Side-chain substitutions in a minibinder against a DUF7668 domain-containing protein

The target was a DUF7668 domain-containing protein from Vibrionaceae.

Target sequence: MFKLTCLNKAEELKRYCQRWLDYLASQKFELADSLIDEANCYGQMWKKHLVFDAINDYFGDEREVKFDSCSIEVCNPKFLEAYDGTLMLDFDLMLNGELSDLTVQFEFSPVDNCMYKVSIHDIHVL

Starting binder sequence: RRESRRQFNFAKKAALEVYSELGIELSDQQIYGITRYVHDQVVGLAKSEEEFKEFAKEFIKNNPKYLLSLFKFDV

The predicted pose of the binder on its target:
Amino acid sequence: MFKLTCLNKAEELKRYCQRWLDYLASQKFELADSLIDEANCYGQMWKKHLVFDAINDYFGDEREVKFDSCSIEVCNPKFLEAYDGTLMLDFDLMLNGELSDLTVQFEFSPVDNCMYKVSIHDIHVL
Amino acid sequence: RRESRRQFNFAKKAALEVYSELGIELSDQQIYGITRYVHDQVVGLAKSEEEFKEFAKEFIKNNPKYLLSLFKFDV
């Protein structure tokens, strides 16, 4: 769950997604999964299994993938705010030491008083 | 796996063309948001790259005001 403190929405979203990246890079997959609160609009809960399925589809096989701990600032972050109050941050994954064109699309849905439920809309090539 | 980078770039170009003809200047954030939304709506419907290009262009042409209303500049 994400709490907005009203300082800088884009920066606060980047810090939240940076924790997700850092957990994946350190192989703390349960902690990464704990940052995802709900399924997306297609009923997909983007926990470890779906994340690795998307990566395997990207490479075309099952292989060892190393997430790199890198600053989200070098991952082409794109911030959007929808009219209904939904916040979005898209960024490219750094895999096996290289920035890929595989994009993660985080969504932050308002629920109460600066509180947001976090989902991943998709992980795909844009 | 798809060649969706080309599709995303086509949707971006189509959006720029449509709004230029309407005399509307888009910010970088609006360009990205509109392109992202159009790509998401069309990629699930199109069965080929040719269909994607056709559907994306038609979607933008038919919904220019709606697409402008999807995102806001400030809170």

All structures and changes in binding described here were predicted by computation, and none was confirmed by measurement.

The first candidate carried p.Tyr32Gly and p.His39Phe in the binder's second helix, and was expected to bind far more weakly than the starting design, which served as the reference until a candidate improved on it. Binder Tyr32 had lain against target Lys78, Leu80 and Asp90 and hydrogen-bonded to that aspartate, whereas binder His39 had only grazed the target. The candidate could not be placed on the target with confidence. Loss of the tyrosine side chain was the likelier cause, although the pair did not separate the two effects.

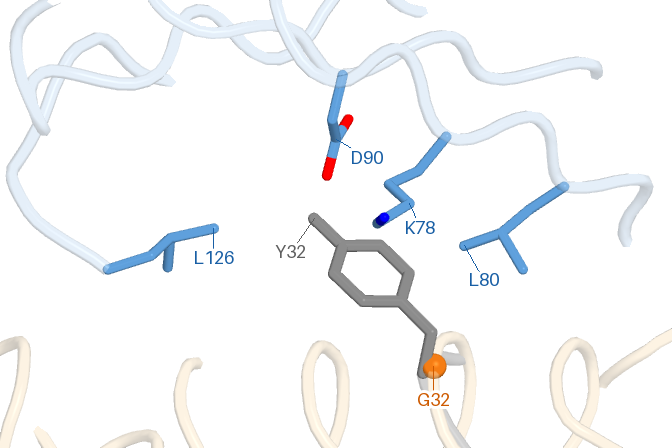
Binder p.Tyr32Gly laid onto the reference pose, with the old residue in gray, the new one in orange, and target Lys78, Leu80, Asp90 and Leu126 in blue. These views use one predicted model apiece and draw its polar contacts as dashes; the text goes by what most predictions agree on, which may be fewer bonds.

The next candidate, p.His39Leu, roughly matched the reference in predicted binding. The histidine had brushed target His124 and Leu126, and the leucine brushed only the latter. Exchanging a polar ring for an aliphatic group apparently mattered little when neither made firm contact, and the substitution was not kept.

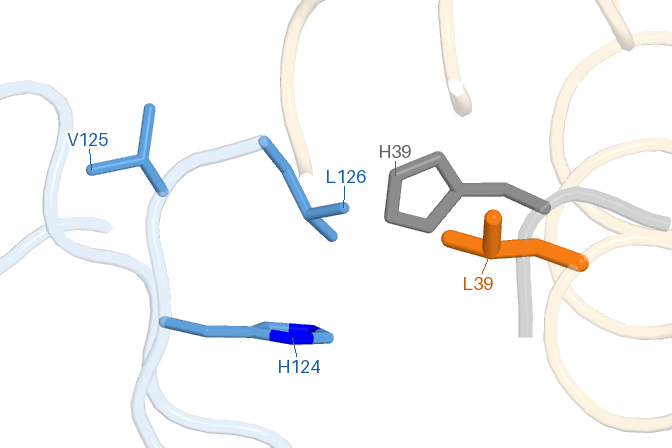
Binder p.His39Leu with target His124, Val125 and Leu126.

With p.Ser4Arg and p.Ser48Asn together, the modelled hold on the target was neither tighter nor looser. In the binder's first helix, Ser4 had hydrogen-bonded to the backbone of target Val125. The longer arginine traded that bond for glancing contacts with target Asp122, His124, Val125 and Leu126. Binder position 48, in a loop, made no lasting contact with either side chain. The reference stayed as it was.

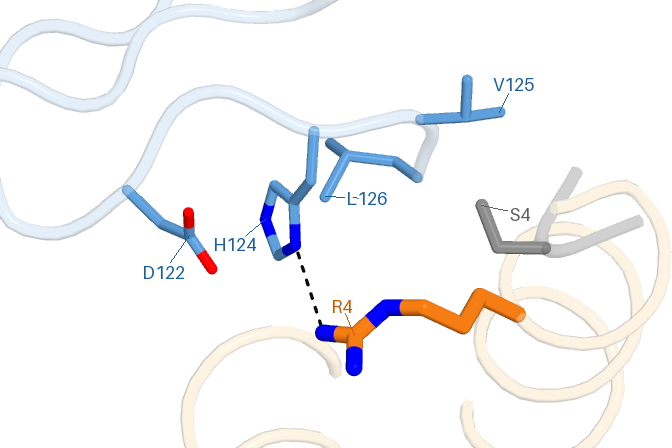
Binder p.Ser4Arg with target Asp122, His124, Val125 and Leu126.

The computed affinity of the p.Arg36Ala candidate came out far behind that of the reference. From the second helix, binder Arg36 had rested against target Asp90 and Gln105 and formed a salt bridge with the aspartate. Alanine offered neither the reach nor the charge, and no reliable complex emerged. This acidic part of the target appeared to need a long, positive partner.

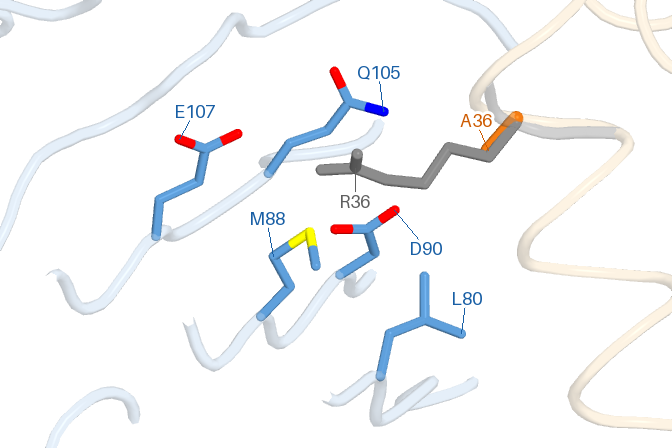
Binder p.Arg36Ala laid onto the reference pose, with target Met88, Asp90, Gln105 and Glu107.

Relative to the reference, p.Arg2Met with p.Phe71Asn made a far poorer predicted binder, whose position on the target was uncertain. Binder Arg2, in the first helix, had only skimmed target His124 and Val125. Binder Phe71, in the C-terminal loop, had nestled against target Leu80, Glu81, Ala82 and Met88. A small polar amide would cover that largely nonpolar patch poorly, which suggested, without proving, that position 71 was responsible.

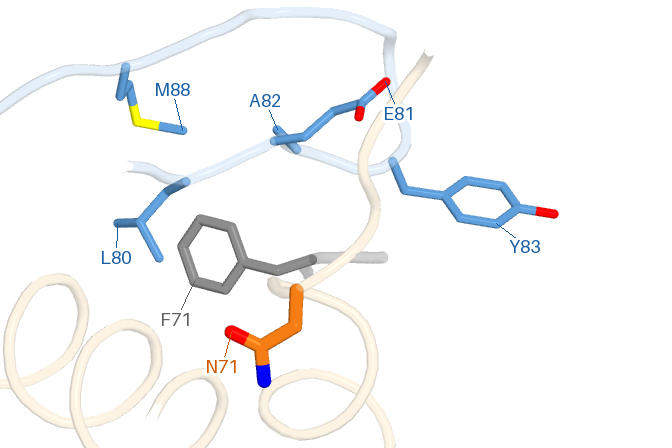
Binder p.Phe71Asn laid onto the reference pose, with target Leu80, Glu81, Ala82 and Met88.

The expectation for p.Tyr32Gln alone was a large weakening of binding, and no dependable bound arrangement was found. Glutamine could in principle still donate a hydrogen bond to target Asp90, but it lacked the broad ring that had covered target Lys78 and Leu80. Polarity alone therefore seemed insufficient at this position.

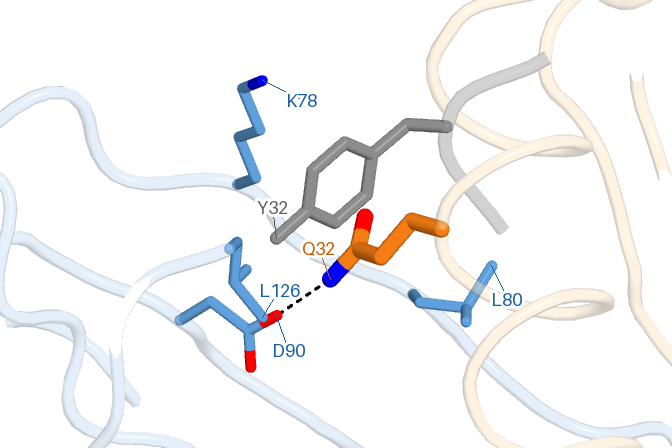
Binder p.Tyr32Gln with target Lys78, Leu80, Asp90 and Leu126.

The neighboring substitution, p.Gly33Met, underperformed the reference in predicted binding. Glycine had scarcely reached target Leu80, and methionine packed against it. However, binder Gln29 lost its hydrogen bond to the backbone of target Phe79, and binder Arg5 and Tyr32 lost their packing against target Leu126 and Asp90, respectively. The added bulk probably shifted a helix that glycine had allowed to sit close.

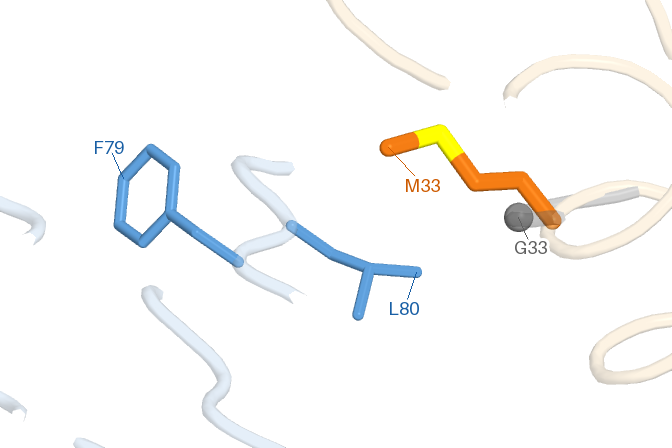
Binder p.Gly33Met with target Phe79 and Leu80.

The change p.Arg1Asn, at the binder's N-terminus, left the modelled hold about the same and was not adopted. Arginine had leaned on target Tyr58, while asparagine made only a faint contact with target Val125. That packing at the end of the chain seemed to contribute little.

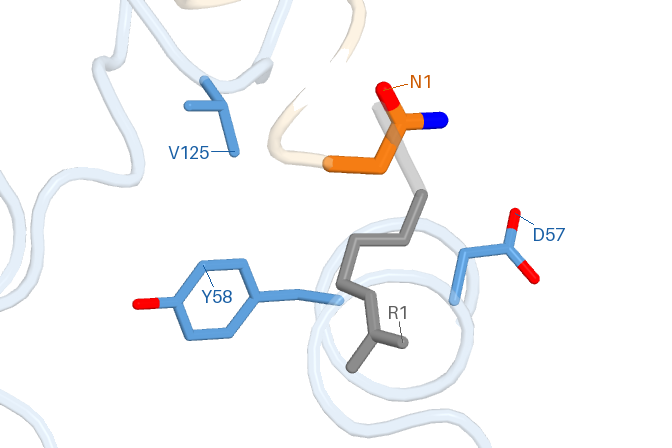
Binder p.Arg1Asn with target Asp57, Tyr58 and Val125.

For p.Arg5Leu combined with p.Tyr32Gln, predicted affinity fell far behind the reference, and the complex could not be modelled reliably. Binder Arg5, in the first helix, had packed against target Leu126 and hydrogen-bonded to its backbone. Because p.Tyr32Gln had already been very damaging alone, the result showed only that leucine at position 5 did not compensate for the missing ring.

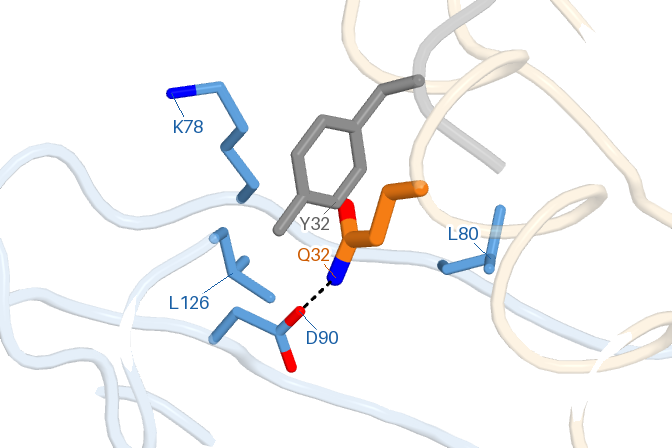
Binder p.Tyr32Gln in the double substitution, with target Lys78, Leu80, Asp90 and Leu126.

Compared with the reference, p.Phe8Trp with p.Asp74Ala gave a better predicted binder. At position 8 of the first helix, both aromatic side chains lay against target Leu126. Binder position 74, in the terminal loop, had no steady contact before or after, and binder Arg36 lost its packing against target Asp90. The larger indole may have buried more surface, or removing a negative charge may have suited the acidic target, but the contacts did not settle the matter. Both substitutions were carried forward in the new reference.

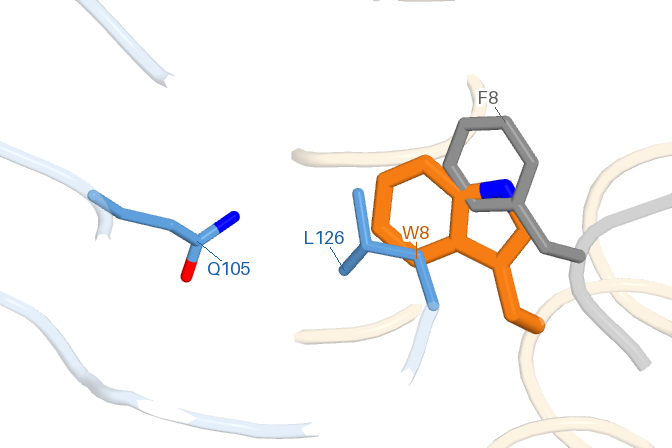
Binder p.Phe8Trp with target Gln105 and Leu126.

On this background, p.Phe71Ile was expected to weaken binding greatly. The phenylalanine had covered target Leu80, Glu81, Ala82 and Met88, but with isoleucine the binder found no convincing placement. Since isoleucine was also hydrophobic, the patch appeared to require the size or flat shape of the ring as well as its nonpolar character.

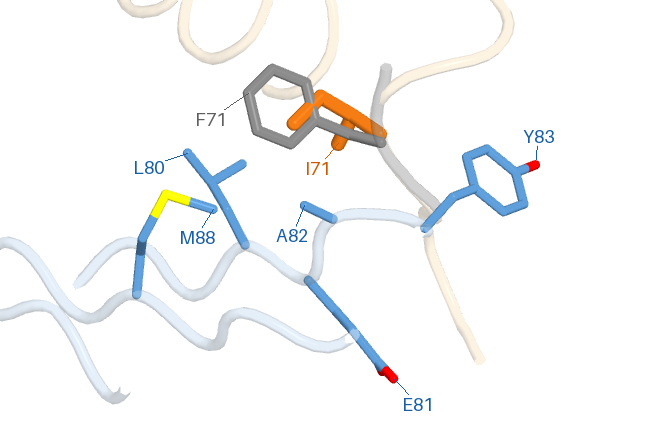
Binder p.Phe71Ile with target Leu80, Glu81, Ala82 and Met88.

The pair p.Arg1Asp and p.Phe71Ser stood far below the reference in predicted binding and gave no trustworthy complex. In this reference, binder Arg1 had only grazed target Asp57. An aspartate there might have been repelled, but the isoleucine result suggested that replacing the binder's Phe71 ring with a small hydroxyl side chain was explanation enough.

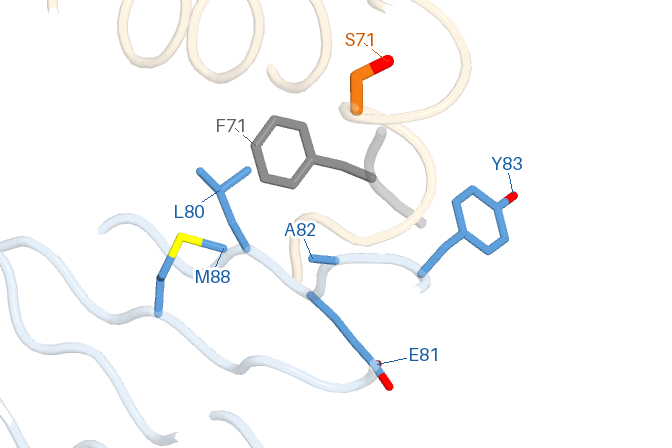
Binder p.Phe71Ser laid onto the reference pose, with target Leu80, Glu81, Ala82 and Met88.

With p.Tyr32Leu and p.Lys72Arg, the modelled hold became much looser. Leucine still met target Lys78 and Leu80, but lost the tyrosine's packing against target Asp90 and Leu126 and its hydrogen bond to the aspartate. In the terminal loop, arginine preserved the lysine's backbone hydrogen bond, packing and salt bridge with target Glu81, though not its contact with target Tyr83.

Elsewhere, binder Trp8 gained packing against target His124 and binder Asp40 a hydrogen bond to target Tyr42, while binder Asp40 and Phe71 lost packing against target His121 and Glu81, respectively. Removal of the tyrosine was the more plausible cause of the decline, but neither substitution was tested alone.

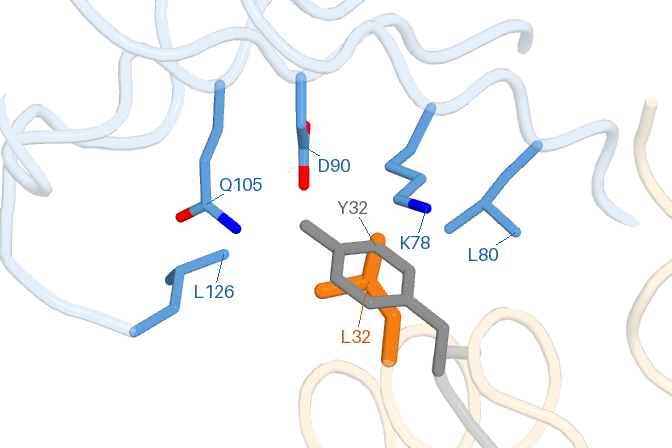
Binder p.Tyr32Leu with target Lys78, Leu80, Asp90 and Leu126.

The computed affinity of p.Arg1Trp came out behind that of the reference. Where arginine had hardly touched target Asp57, tryptophan hydrogen-bonded to it and packed against both it and target His124. These gains did not explain the outcome, and they showed that added contacts need not improve a design.

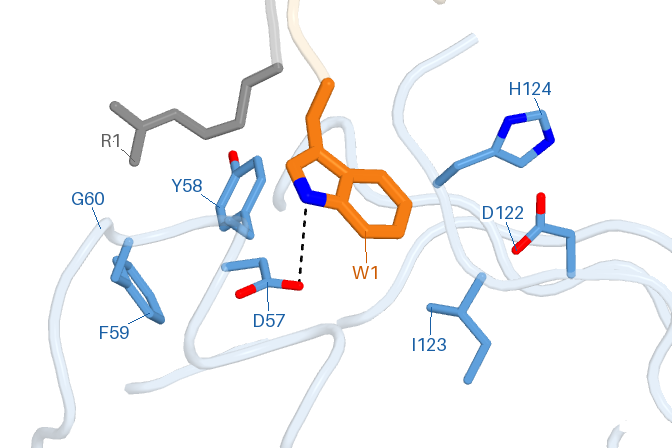
Binder p.Arg1Trp with target Asp57, Tyr58 and His124.

Relative to the reference, p.Lys72Glu produced a far poorer predicted binder with no well-defined bound position. Binder Lys72 had lain along target Glu81 and Tyr83, joining the glutamate through a salt bridge and a hydrogen bond between backbones. Reversing the charge probably turned attraction into repulsion, which may also have unseated the adjacent binder Phe71.

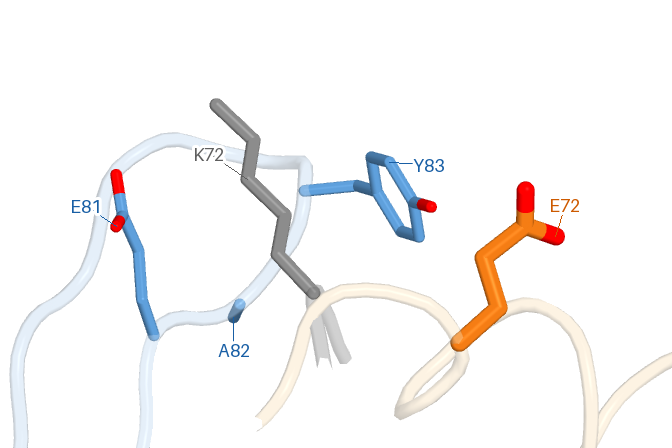
Binder p.Lys72Glu laid onto the reference pose, with target Glu81, Ala82 and Tyr83.

The substitution p.Arg5Asn was expected to leave binding essentially unchanged and was not retained. In the current reference, binder Arg5 formed a salt bridge with target Asp101 and rested on target Val125 and Leu126. Asparagine kept the packing without the charge, so this salt bridge appeared dispensable.

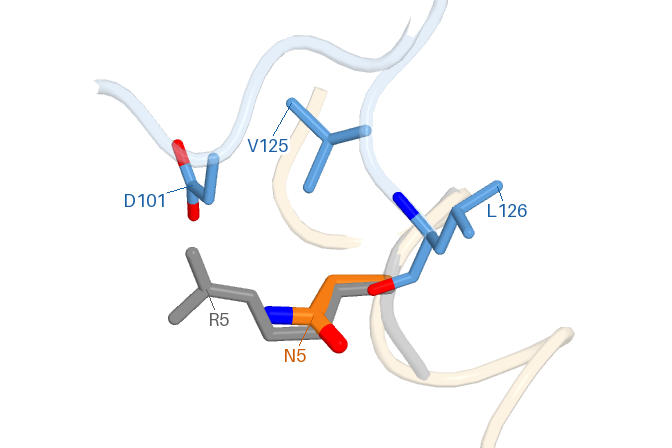
Binder p.Arg5Asn with target Asp101, Val125 and Leu126.

The set p.Arg5Lys and p.Asp28Glu was predicted to match the reference, which remained in place. Lysine reproduced the arginine's salt bridge to target Asp101 and its packing against target Val125 and Leu126. Neither acid at binder position 28, in the second helix, engaged the target steadily. Conserved charges and contacts were consistent with the even result.

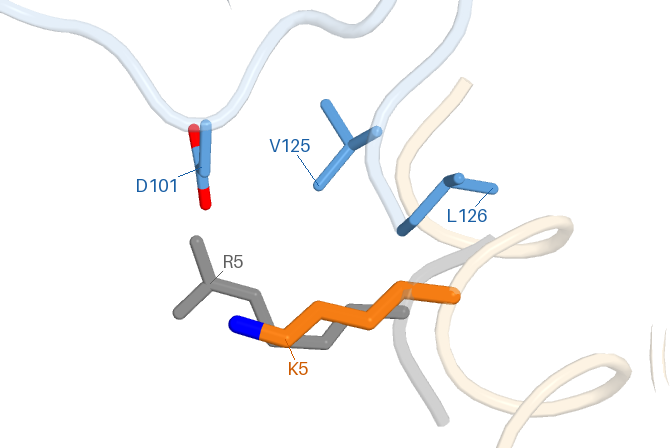
Binder p.Arg5Lys with target Asp101, Val125 and Leu126.

The change p.His39Tyr tightened the modelled hold, and this candidate became the reference. Histidine had only brushed target His124, whereas tyrosine packed against it, although binder Tyr32 lost its packing against target Leu126. The longer aromatic side chain seemed to span a gap that neither histidine nor the earlier leucine had closed.

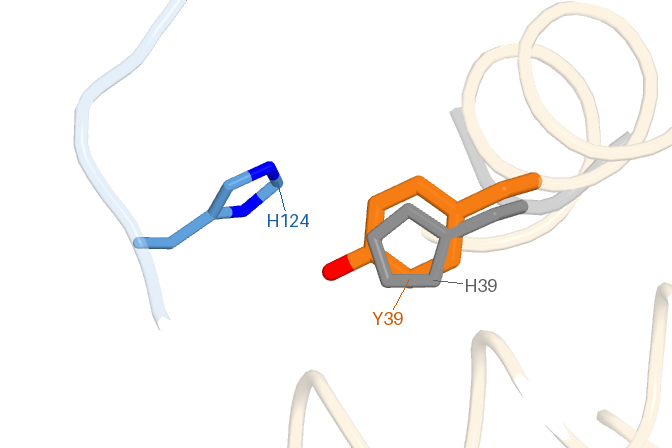
Binder p.His39Tyr with target His124.

The predicted affinity of p.Asp40Ser, also in the second helix, came out ahead of that reference, and the substitution was kept. Aspartate had packed against target His121 and hydrogen-bonded to it. Serine kept the packing and exchanged that bond for a backbone hydrogen bond with target Tyr42. Binder Trp8 and Tyr32 gained packing against target His124 and Leu126, respectively, while binder Arg1 lost packing against target Tyr58. A smaller, uncharged residue may have let the helices settle more favorably.

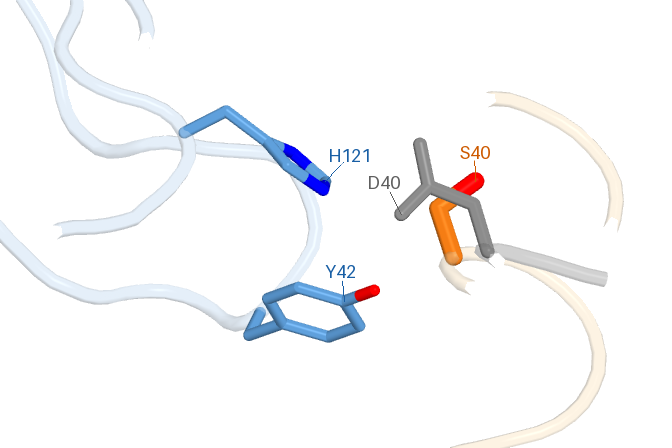
Binder p.Asp40Ser with target Tyr42 and His121.

This last candidate was the best overall. It carried p.Phe8Trp, p.His39Tyr, p.Asp40Ser and p.Asp74Ala, had a confidently modelled interface, and was predicted to bind far better than the starting design.

Final binder sequence: RRESRRQWNFAKKAALEVYSELGIELSDQQIYGITRYVYSQVVGLAKSEEEFKEFAKEFIKNNPKYLLSLFKFAV

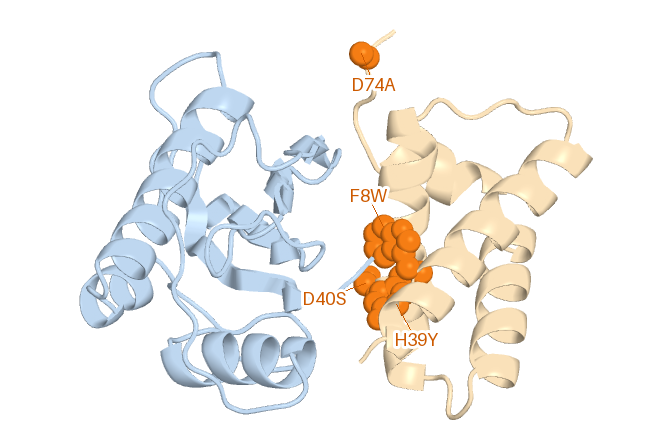
The final complex, with the target in pale blue, the binder in pale orange and the side chains that differ from the start as orange spheres.

The predictions favored an interface carried by binder positions 32, 36, 71 and 72. Position 32 called for tyrosine, with a ring to cover target Lys78 and Leu80 and a hydroxyl to meet target Asp90. Position 36 called for a long, positive side chain, and its arginine bridged to target Asp90 and Glu107 in the final model. Position 71 favored an aromatic ring over target Leu80, Ala82 and Met88, and position 72 a positive charge beside target Glu81, despite the like charge of target Lys9 nearby.

Around this core, the predictions favored tyrosine at binder position 39 against target His124 and a small, neutral serine at position 40 against target His121. Binder Trp8 and Ala74 were supported only as a pair, while binder positions 4 and 5 tolerated the polar replacements tried. The changes to avoid in the binder, according to the predictions, were removing the ring at 32 or 71, truncating Arg36, placing an acid at 72, crowding Gly33 with a large side chain, and putting tryptophan at the N-terminus.